User: A binder at this site must complement a surface where exposed backbone and aromatic rings lie among charged side chains. The target is an M15 family metallopeptidase from Verrucomicrobiota, and the binder is a nanobody.

Target: MPPVEEAKQVVSVGSDVFGREVFLSPPTARAWHRLHRAAKCEGVHPLLISGFRSFSHQVKIVTRKLRAGQSLEDILRVSAYPGHSEHHAGTALDLGSPQAEPLSEAFEHTPEFNWLTAQASEFGFTLSYPRKNERGIAFEPWHWNYTGPAT

Starting nanobody: DVQLVESGGGLVQPGGSLRLSCAASGFISSDGAMGWFRQAPGKEREFIGAITLRSGRLFYAVSEWGRFTISRDNSKNTLYLQMNSLRPEDTAVYYCAAAYDDDYVEEEYMDYWGQGTLVTVSS

Predicted complex (target, then binder):
Amino acid sequence: MPPVEEAKQVVSVGSDVFGREVFLSPPTARAWHRLHRAAKCEGVHPLLISGFRSFSHQVKIVTRKLRAGQSLEDILRVSAYPGHSEHHAGTALDLGSPQAEPLSEAFEHTPEFNWLTAQASEFGFTLSYPRKNERGIAFEPWHWNYTGPAT
Amino acid sequence: DVQLVESGGGLVQPGGSLRLSCAASGFISSDGAMGWFRQAPGKEREFIGAITLRSGRLFYAVSEWGRFTISRDNSKNTLYLQMNSLRPEDTAVYYCAAAYDDDYVEEEYMDYWGQGTLVTVSS
Repeated sequence: MPPVEEAKQVVSVGSDVFGREVFLSPPTARAWHRLHRAAKCEGVHPLLISGFRSFSHQVKIVTRKLRAGQSLEDILRVSAYPGHSEHHAGTALDLGSPQAEPLSEAFEHTPEFNWLTAQASEFGFTLSYPRKNERGIAFEPWHWNYTGPAT
Repeated sequence: DVQLVESGGGLVQPGGSLRLSCAASGFISSDGAMGWFRQAPGKEREFIGAITLRSGRLFYAVSEWGRFTISRDNSKNTLYLQMNSLRPEDTAVYYCAAAYDDDYVEEEYMDYWGQGTLVTVSS
């Protein structure tokens, strides 16, 4: 995977389910607001779980998991190596549903995921890690990345 | 040991501009951040924006889209908030804050706070 350049500027798009602010690059934030409004109009409620994450913050996450006894091999099966996460660019969102635990495969079976599968591309968002993805990362139904216009 | 002193507040007309300064003394980790918050009468303190000290990454609240700009003068250890197109709703006490790390920029993660400077936007 190529290294991901960190966003130089990010803007808040609201609080995640834990009460923390979620930040995205400005183009991603605009696209998110359009997507979120469209979902709401159809009675669908994708929840913010995570957005921008700096390289240093990703290193801390990996280090914490290593200190908790996870092997590096196991950690990298479910997350990108530090410096290679789409979250560093401020273009990636982890999304959830009122009907599923955050960051779980149960999200795949929610109305939110079904709606995203059908509609997210209209707003420039794609699912980065479908089953059997070419990156060898485990299936992540929550991880959506903005690939549309940078402006 | 860390002290933050805001200045530049005052009375300004709607549509006007104002530049706030925050002079920092003492040691703030280069892995930290500095930010601006405000509190209008009867409201909770709200995040305006922040800058990380090592990389200079900017964080902004969506509500302040485009009117407010944060910058820093590393040589003088000073944080600035440039406020343009001011409105009566911007009337608040403006606070400078600093944190030892830059993982989160919410108010509960700030380690040091200034005394605040009052900005009044009124005709």

How are edits compared?

Advisor: Each mutant is compared with the baseline, the best design so far. All structures and binding outcomes are computed rather than measured. Numbering is sequential along each chain, with no antibody scheme.

User: Does R57F+F59I+V105I make the binder–target association less stable?

Advisor: Yes, it is predicted to be far less stable. In the baseline's CDR2, R57 forms a salt bridge with target E6 and a hydrogen bond to the target's A7 backbone, while F59 rests against target V10, F23 and F52. V105 in CDR3 also meets target F23. The mutant cannot be placed reliably, so the cost of losing that charge and ring is only an inference.

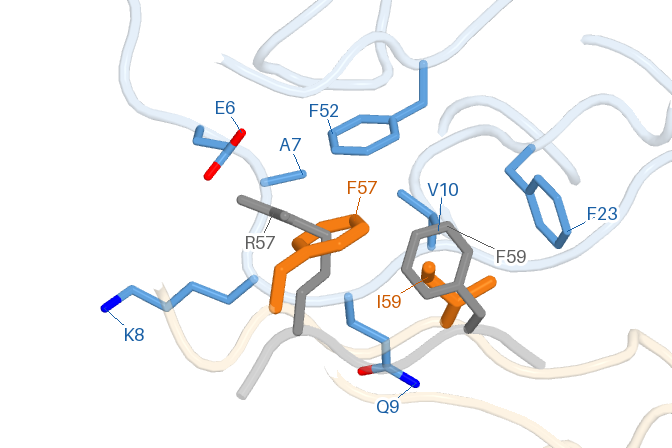
Binder edits R57F+F59I are shown near target E6, V10, F23 and F52, with old side chains gray, new ones orange and target residues blue. Dashes in these pictures mark polar contacts in a single prediction; the text goes by what most predictions agree on, which may be fewer bonds.

User: What is the net effect of L58Y+F59H+Y104N+E106Y on binding?

Advisor: A predicted net loss. The baseline's L58 pairs its backbone with target K8 and V10, Y104 lies against target R20 and H57, and E106 hydrogen-bonds to the target's E21 backbone. Histidine may be too polar for the hydrophobic patch under binder F59, but the mutant's contacts are too uncertain to tell.

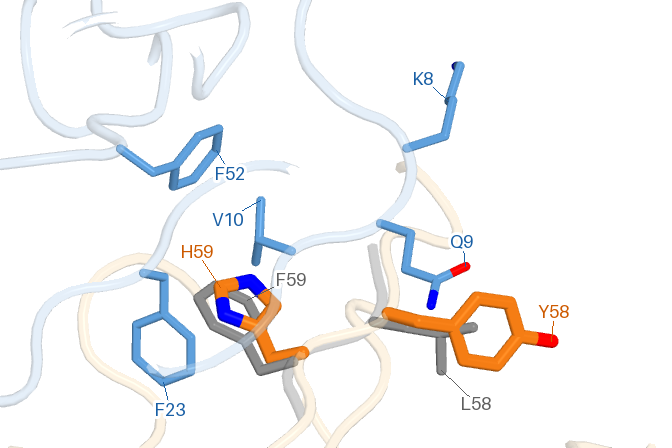
Binder edits L58Y+F59H are shown with target K8, Q9, V10, F23 and F52.

User: Imagine the baseline with only G56D+D103R+Y104F+V105Y changed. How does its affinity compare?

Advisor: Lower affinity is expected. Binder G56 only grazes target K8, but D103 forms a salt bridge with target K60, which arginine could repel. Tyrosine might also crowd target F23 where binder V105 fits. No dependable binding arrangement emerges to confirm either idea.

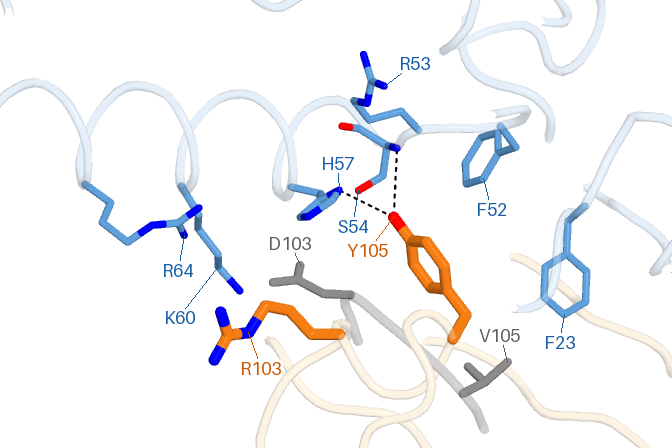
Binder edits D103R+V105Y appear beside target F23, H57 and K60.

User: Does binding get worse or better with A99S+D103Y+E108Q?

Advisor: Better, by prediction, and this mutant becomes the baseline. In CDR3, Y103 gives up the salt bridge with target K60 but still lies against target H57 and K60, and now reaches S56 beside them. Binder positions 99 and 108 make no stable contact before or after. A broad ring may suit this surface better than a small charge, though the edits are not separated.

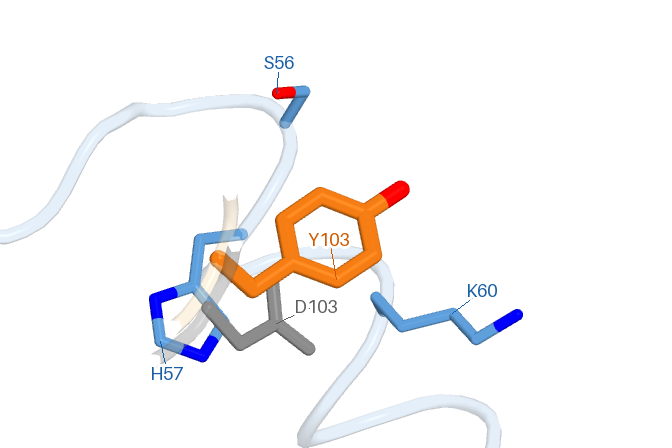
Binder edit D103Y is drawn with target S56, H57 and K60.

User: Does Y103W+Y104E+E106R destabilize the association?

Advisor: Yes, the modelled association is much less stable. The edits enlarge the ring beside target K60, remove the tyrosine that contacts target R20 and hydrogen-bonds to target H57, and reverse the charge next to the target's E21 backbone. Any of these could matter, and the new contacts cannot be assigned with confidence.

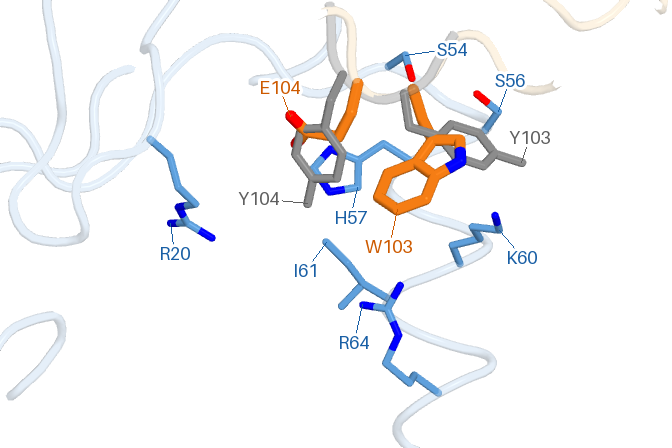
Binder edits Y103W+Y104E are shown near target R20, S56, H57 and K60.

User: What is the net effect of altering the baseline by L58F+Y103R+Y104V?

Advisor: A large computed loss in binding. Binder F58 keeps leucine's backbone bonds and its contact with target Q9. In CDR3, however, R103 brings a positive charge close to target K60, and V104 loses tyrosine's hold on target R20 and H57. Repulsion and lost coverage are plausible causes.

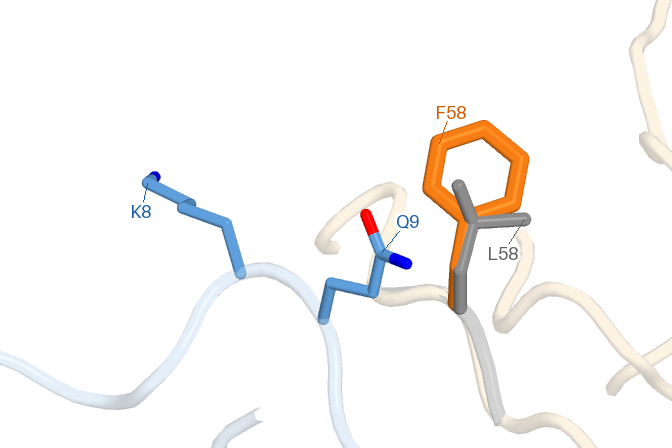
Binder edit L58F appears with target K8 and Q9.

User: Suppose the binder differs only by Y100N+D101N+D111S. How does affinity compare?

Advisor: Predicted affinity is higher, so these edits join the baseline. They replace a ring and two acidic groups in CDR3 with neutral polar side chains. None of these positions steadily touches the target before or after, so contacts do not explain the gain.

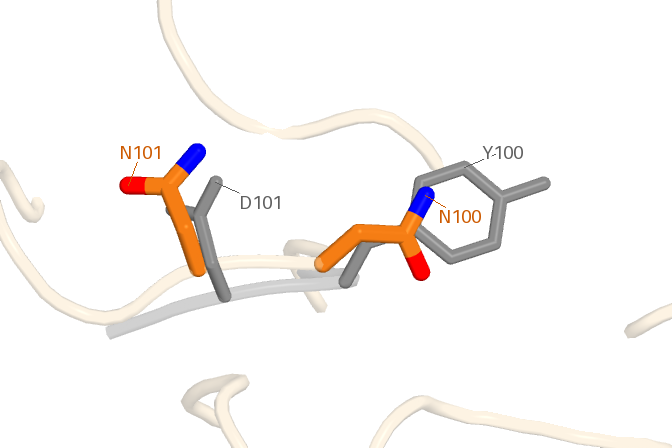
Binder edits Y100N+D101N are shown with no target residue close enough to draw.

User: Is binding worse or better with S99A+N100Y+Y103D+Q108E?

Advisor: Much worse, according to the prediction. All four edits restore starting residues, and only binder position 103 steadily contacts the target. Aspartate there still touches target H57 and K60 and regains its salt bridge with the latter, so that bridge is not enough to offset the combined reversions.

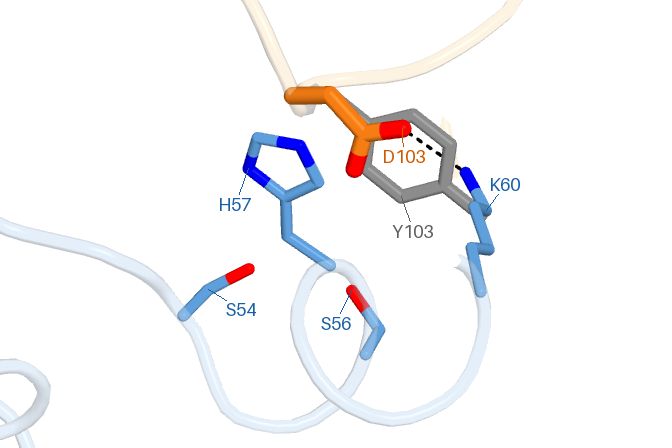
Binder edit Y103D is drawn beside target S54, S56, H57 and K60.

User: Does D31N+A33L+E107A make the complex less stable?

Advisor: No, computed stability is about the same, and the baseline stays. Neither the CDR1 positions 31 and 33 nor CDR3 position 107 holds a lasting contact in either version. Elsewhere, binder D102 gains a hydrogen bond to target S54, while binder E106 stops packing against target E21.

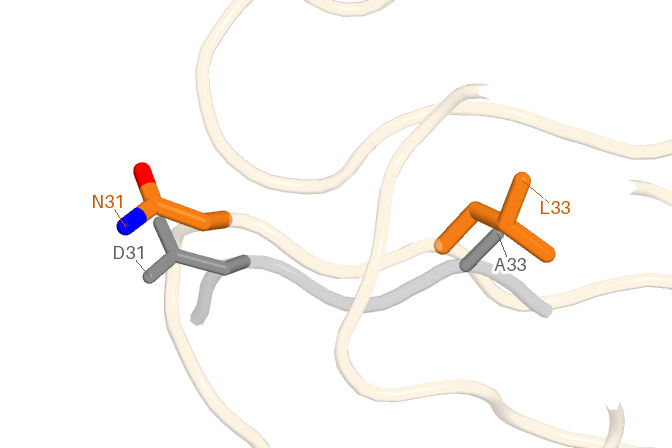
Binder edits D31N+A33L appear without any target residue near enough to draw.

User: What does D31N+A33L+T52S+S55G do to binding overall?

Advisor: It gives a predicted net gain and becomes the baseline. Binder N31 and G55 now brush target S56 and K8, respectively, while L33 and S52 make no steady contact. Binder D102 hydrogen-bonds to target S54, V105 reaches target E21, and E106 shifts its packing from target E21 to R20, though Y104 loses its hydrogen bond to target H57. The smaller CDR2 residues may let the loops settle differently, but no edit is isolated.

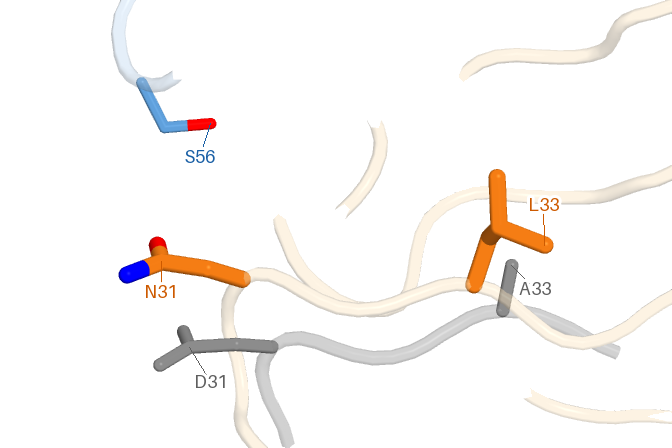
Binder edits D31N+A33L are shown with target S56.

User: Imagine L58Q+D102Q+E106D on this baseline. Where does affinity stand?

Advisor: Far lower, as modelled. Binder Q58 keeps its backbone pairing and adds a hydrogen bond to target Q9, but Q102 loses the bond to target S54. Binder D106 keeps glutamate's contacts while placing its charge near target E21, which suggests repulsion. Binder V62 also loses contact with target S12.

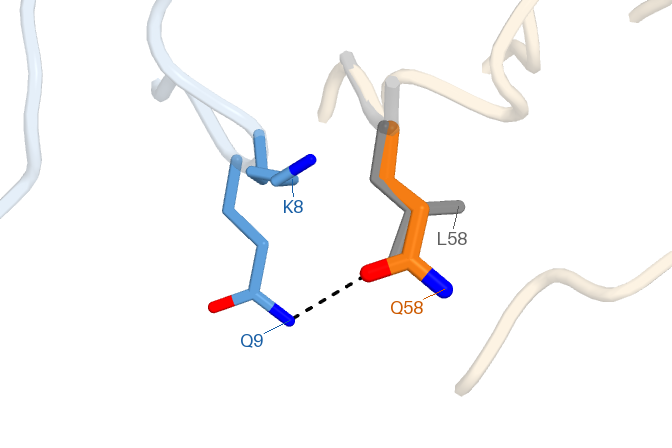
Binder edit L58Q is drawn with target K8 and Q9.

User: Does G55L+R57F+Y104W make binding worse or better?

Advisor: Far worse is the prediction. Binder F57 touches target E6, K8, F52 and S54 but cannot form arginine's salt bridge. Binder L55 grazes target E6 instead of K8, and W104 meets target H57 as well as R20. The added contact seems a poor trade for the charge pair, although the extra bulk could also hurt.

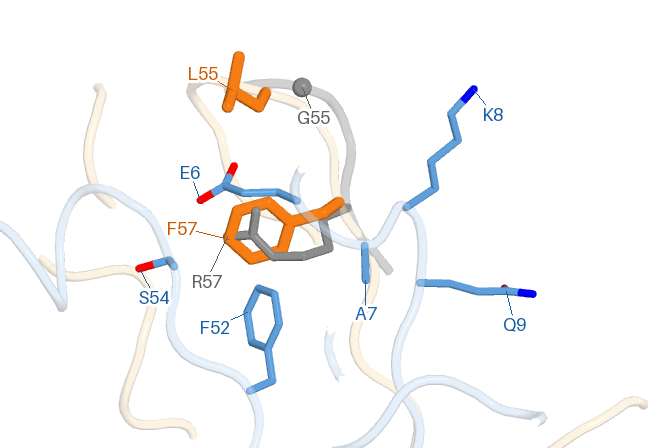
Binder edits G55L+R57F appear near target E6, K8, F52 and S54.

User: Is the association less stable with N31T+L58F+Y109I?

Advisor: Yes, predicted stability falls. Binder T31 still skims target S56, and F58 preserves the backbone pairing and contact with target Q9. In CDR3, I109 loses tyrosine's faint contact with target R20. Such small differences do not clearly explain the loss.

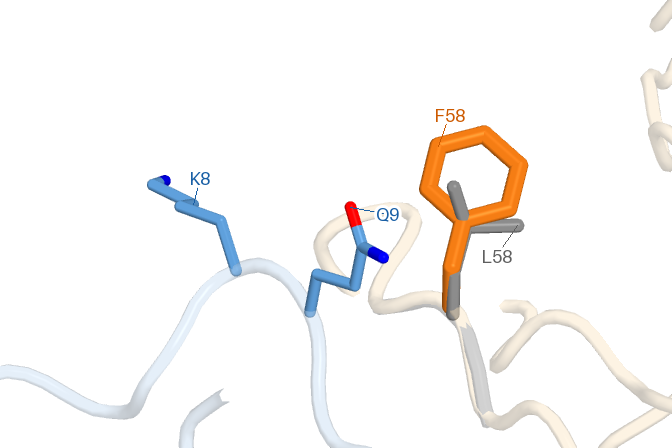
Binder edit L58F is shown beside target K8 and Q9.

User: What is the net effect of R54G+G55S+Y103S?

Advisor: A large loss in modelled binding. Binder S103 reaches only target H57, whereas tyrosine also covers target S56 and K60. Binder S55 loses the light touch on target K8, and binder position 54 has no steady contact either way. New hydrogen bonds from binder N101 to target K60 and binder Y104 to target H57 apparently cannot compensate.

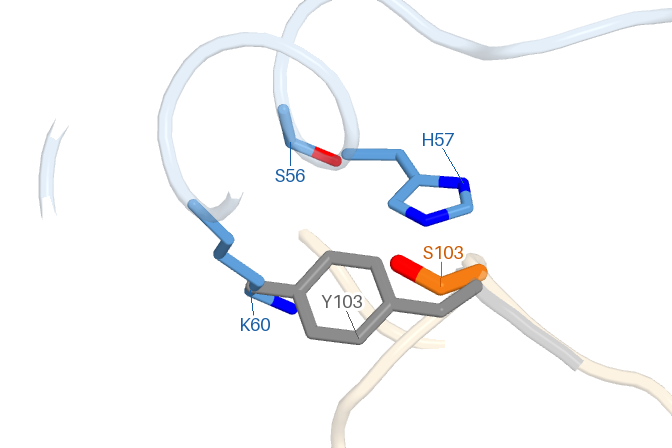
Binder edit Y103S is drawn with target S56, H57 and K60.

User: Picture a binder differing only by R57W+L58T+Y103E. How does its affinity compare?

Advisor: Expected affinity is much lower. Binder W57 reaches target S54 but loses the salt bridge to target E6 and contact with target F52. Binder T58 keeps its backbone bonds but leaves target Q9. Binder E103 forms salt bridges with target K60 and R64 while giving up target S56, so added charge pairs do not rescue this combination.

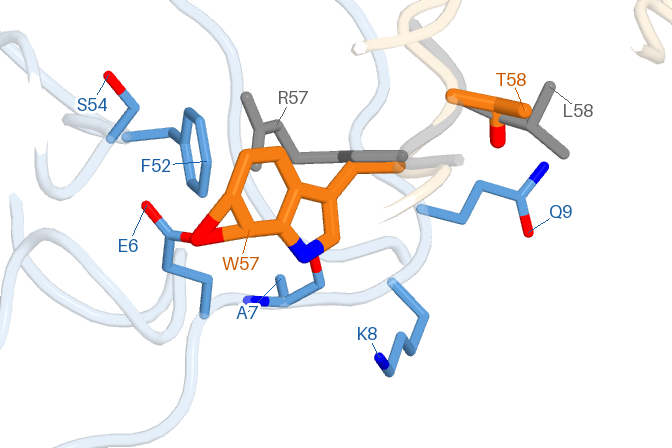
Binder edits R57W+L58T appear with target E6, K8, Q9, F52 and S54.

User: Does binding get worse or better with S52T+G55S+N101D+Y103D?

Advisor: Worse, in the prediction. Binder D101 and D103 both form salt bridges with target K60, and Y104 regains its hydrogen bond to target H57. However, the binder loses Y103's contact with target S56, D102's bond to target S54 and G55's brush with target K8, which together may matter more.

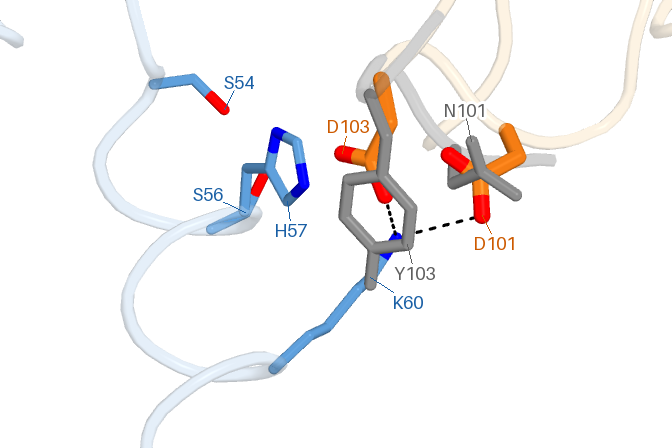
Binder edits N101D+Y103D are shown near target S54, S56, H57 and K60.

User: Does G55S+Y104N+M110I+S111Q make the association less stable?

Advisor: Yes, computed stability drops sharply. Binder N104 loses tyrosine's contact with target R20, and S55 no longer grazes target K8. Binder positions 110 and 111 have no steady contact in either form. An aromatic ring can lie along an arginine, and asparagine is plausibly too small to replace it.

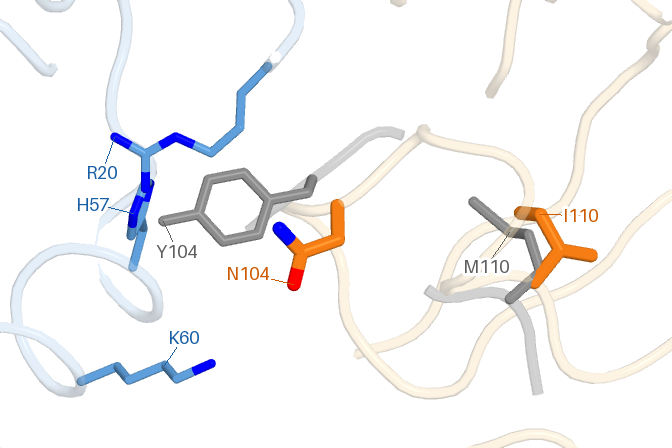
Binder edits Y104N+M110I are drawn with target R20, H57 and K60.

User: What is the net effect of G55S+S99A+Y103D on binding?

Advisor: A large predicted loss. Binder D103 forms a salt bridge with target K60 but leaves target S56 and H57. Binder S55 loses the touch on target K8, while position 99 still has no stable contact. Elsewhere, binder F59 parts from target F52 and D102 from target S54, though V62 gains target V11. The disturbance appears to spread beyond the edited positions.

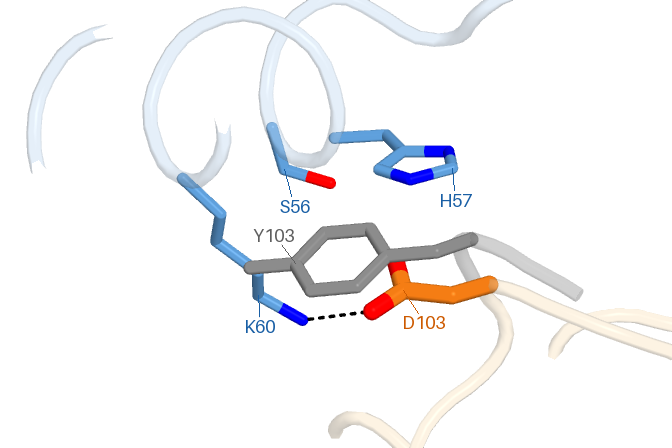
Binder edit Y103D appears beside target S56, H57 and K60.

User: Which design comes out best overall?

Advisor: The baseline carrying D31N+A33L+T52S+S55G+A99S+Y100N+D101N+D103Y+E108Q+D111S. It is predicted to bind far better than the starting nanobody, with a confidently modelled interface.

Final nanobody: DVQLVESGGGLVQPGGSLRLSCAASGFISSNGLMGWFRQAPGKEREFIGAISLRGGRLFYAVSEWGRFTISRDNSKNTLYLQMNSLRPEDTAVYYCAASNNDYYVEEQYMSYWGQGTLVTVSS

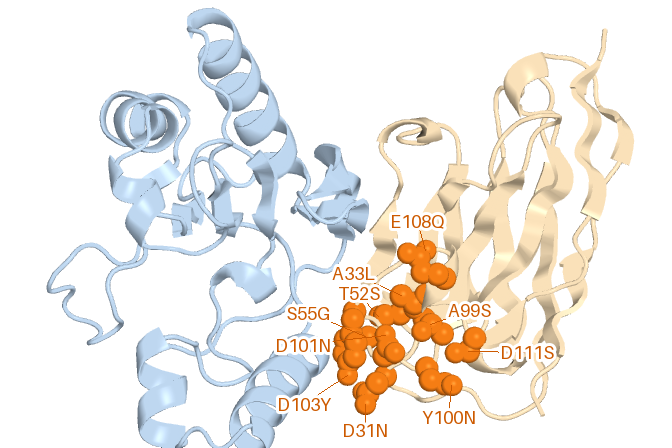
The whole final complex shows the target in pale blue and the binder in pale orange, with side chains that differ from the start as orange spheres.

User: What does this target want from a binder?

Advisor: The edits come in groups, so single-position preferences are inferences. The predictions favor a binder strand whose L58 and Y60 pair with the backbone of target K8, V10 and S12. Hydrophobic side chains surround it: binder F47, F59 and V105 gather on target F23, and framework W65 covers target V11 and P26. At binder position 57 they favor arginine, which pairs with target E6 while lying against target K8 and F52.

In CDR3, they favor Y103 across target S56, H57 and K60, Y104 against target R20, D102 accepting a hydrogen bond from target S54, and E106 reaching the target's E21 backbone. Small residues at binder positions 52 and 55 and neutral polar ones at 99–101, 108 and 111 accompany the gains, mostly without direct contact.

Combinations to avoid, as modelled, are those that put a ring at binder position 57, remove one from 59, 103 or 104, or bring like charges near target K60 or E21. An added salt bridge to target K60 does not by itself signal better predicted binding.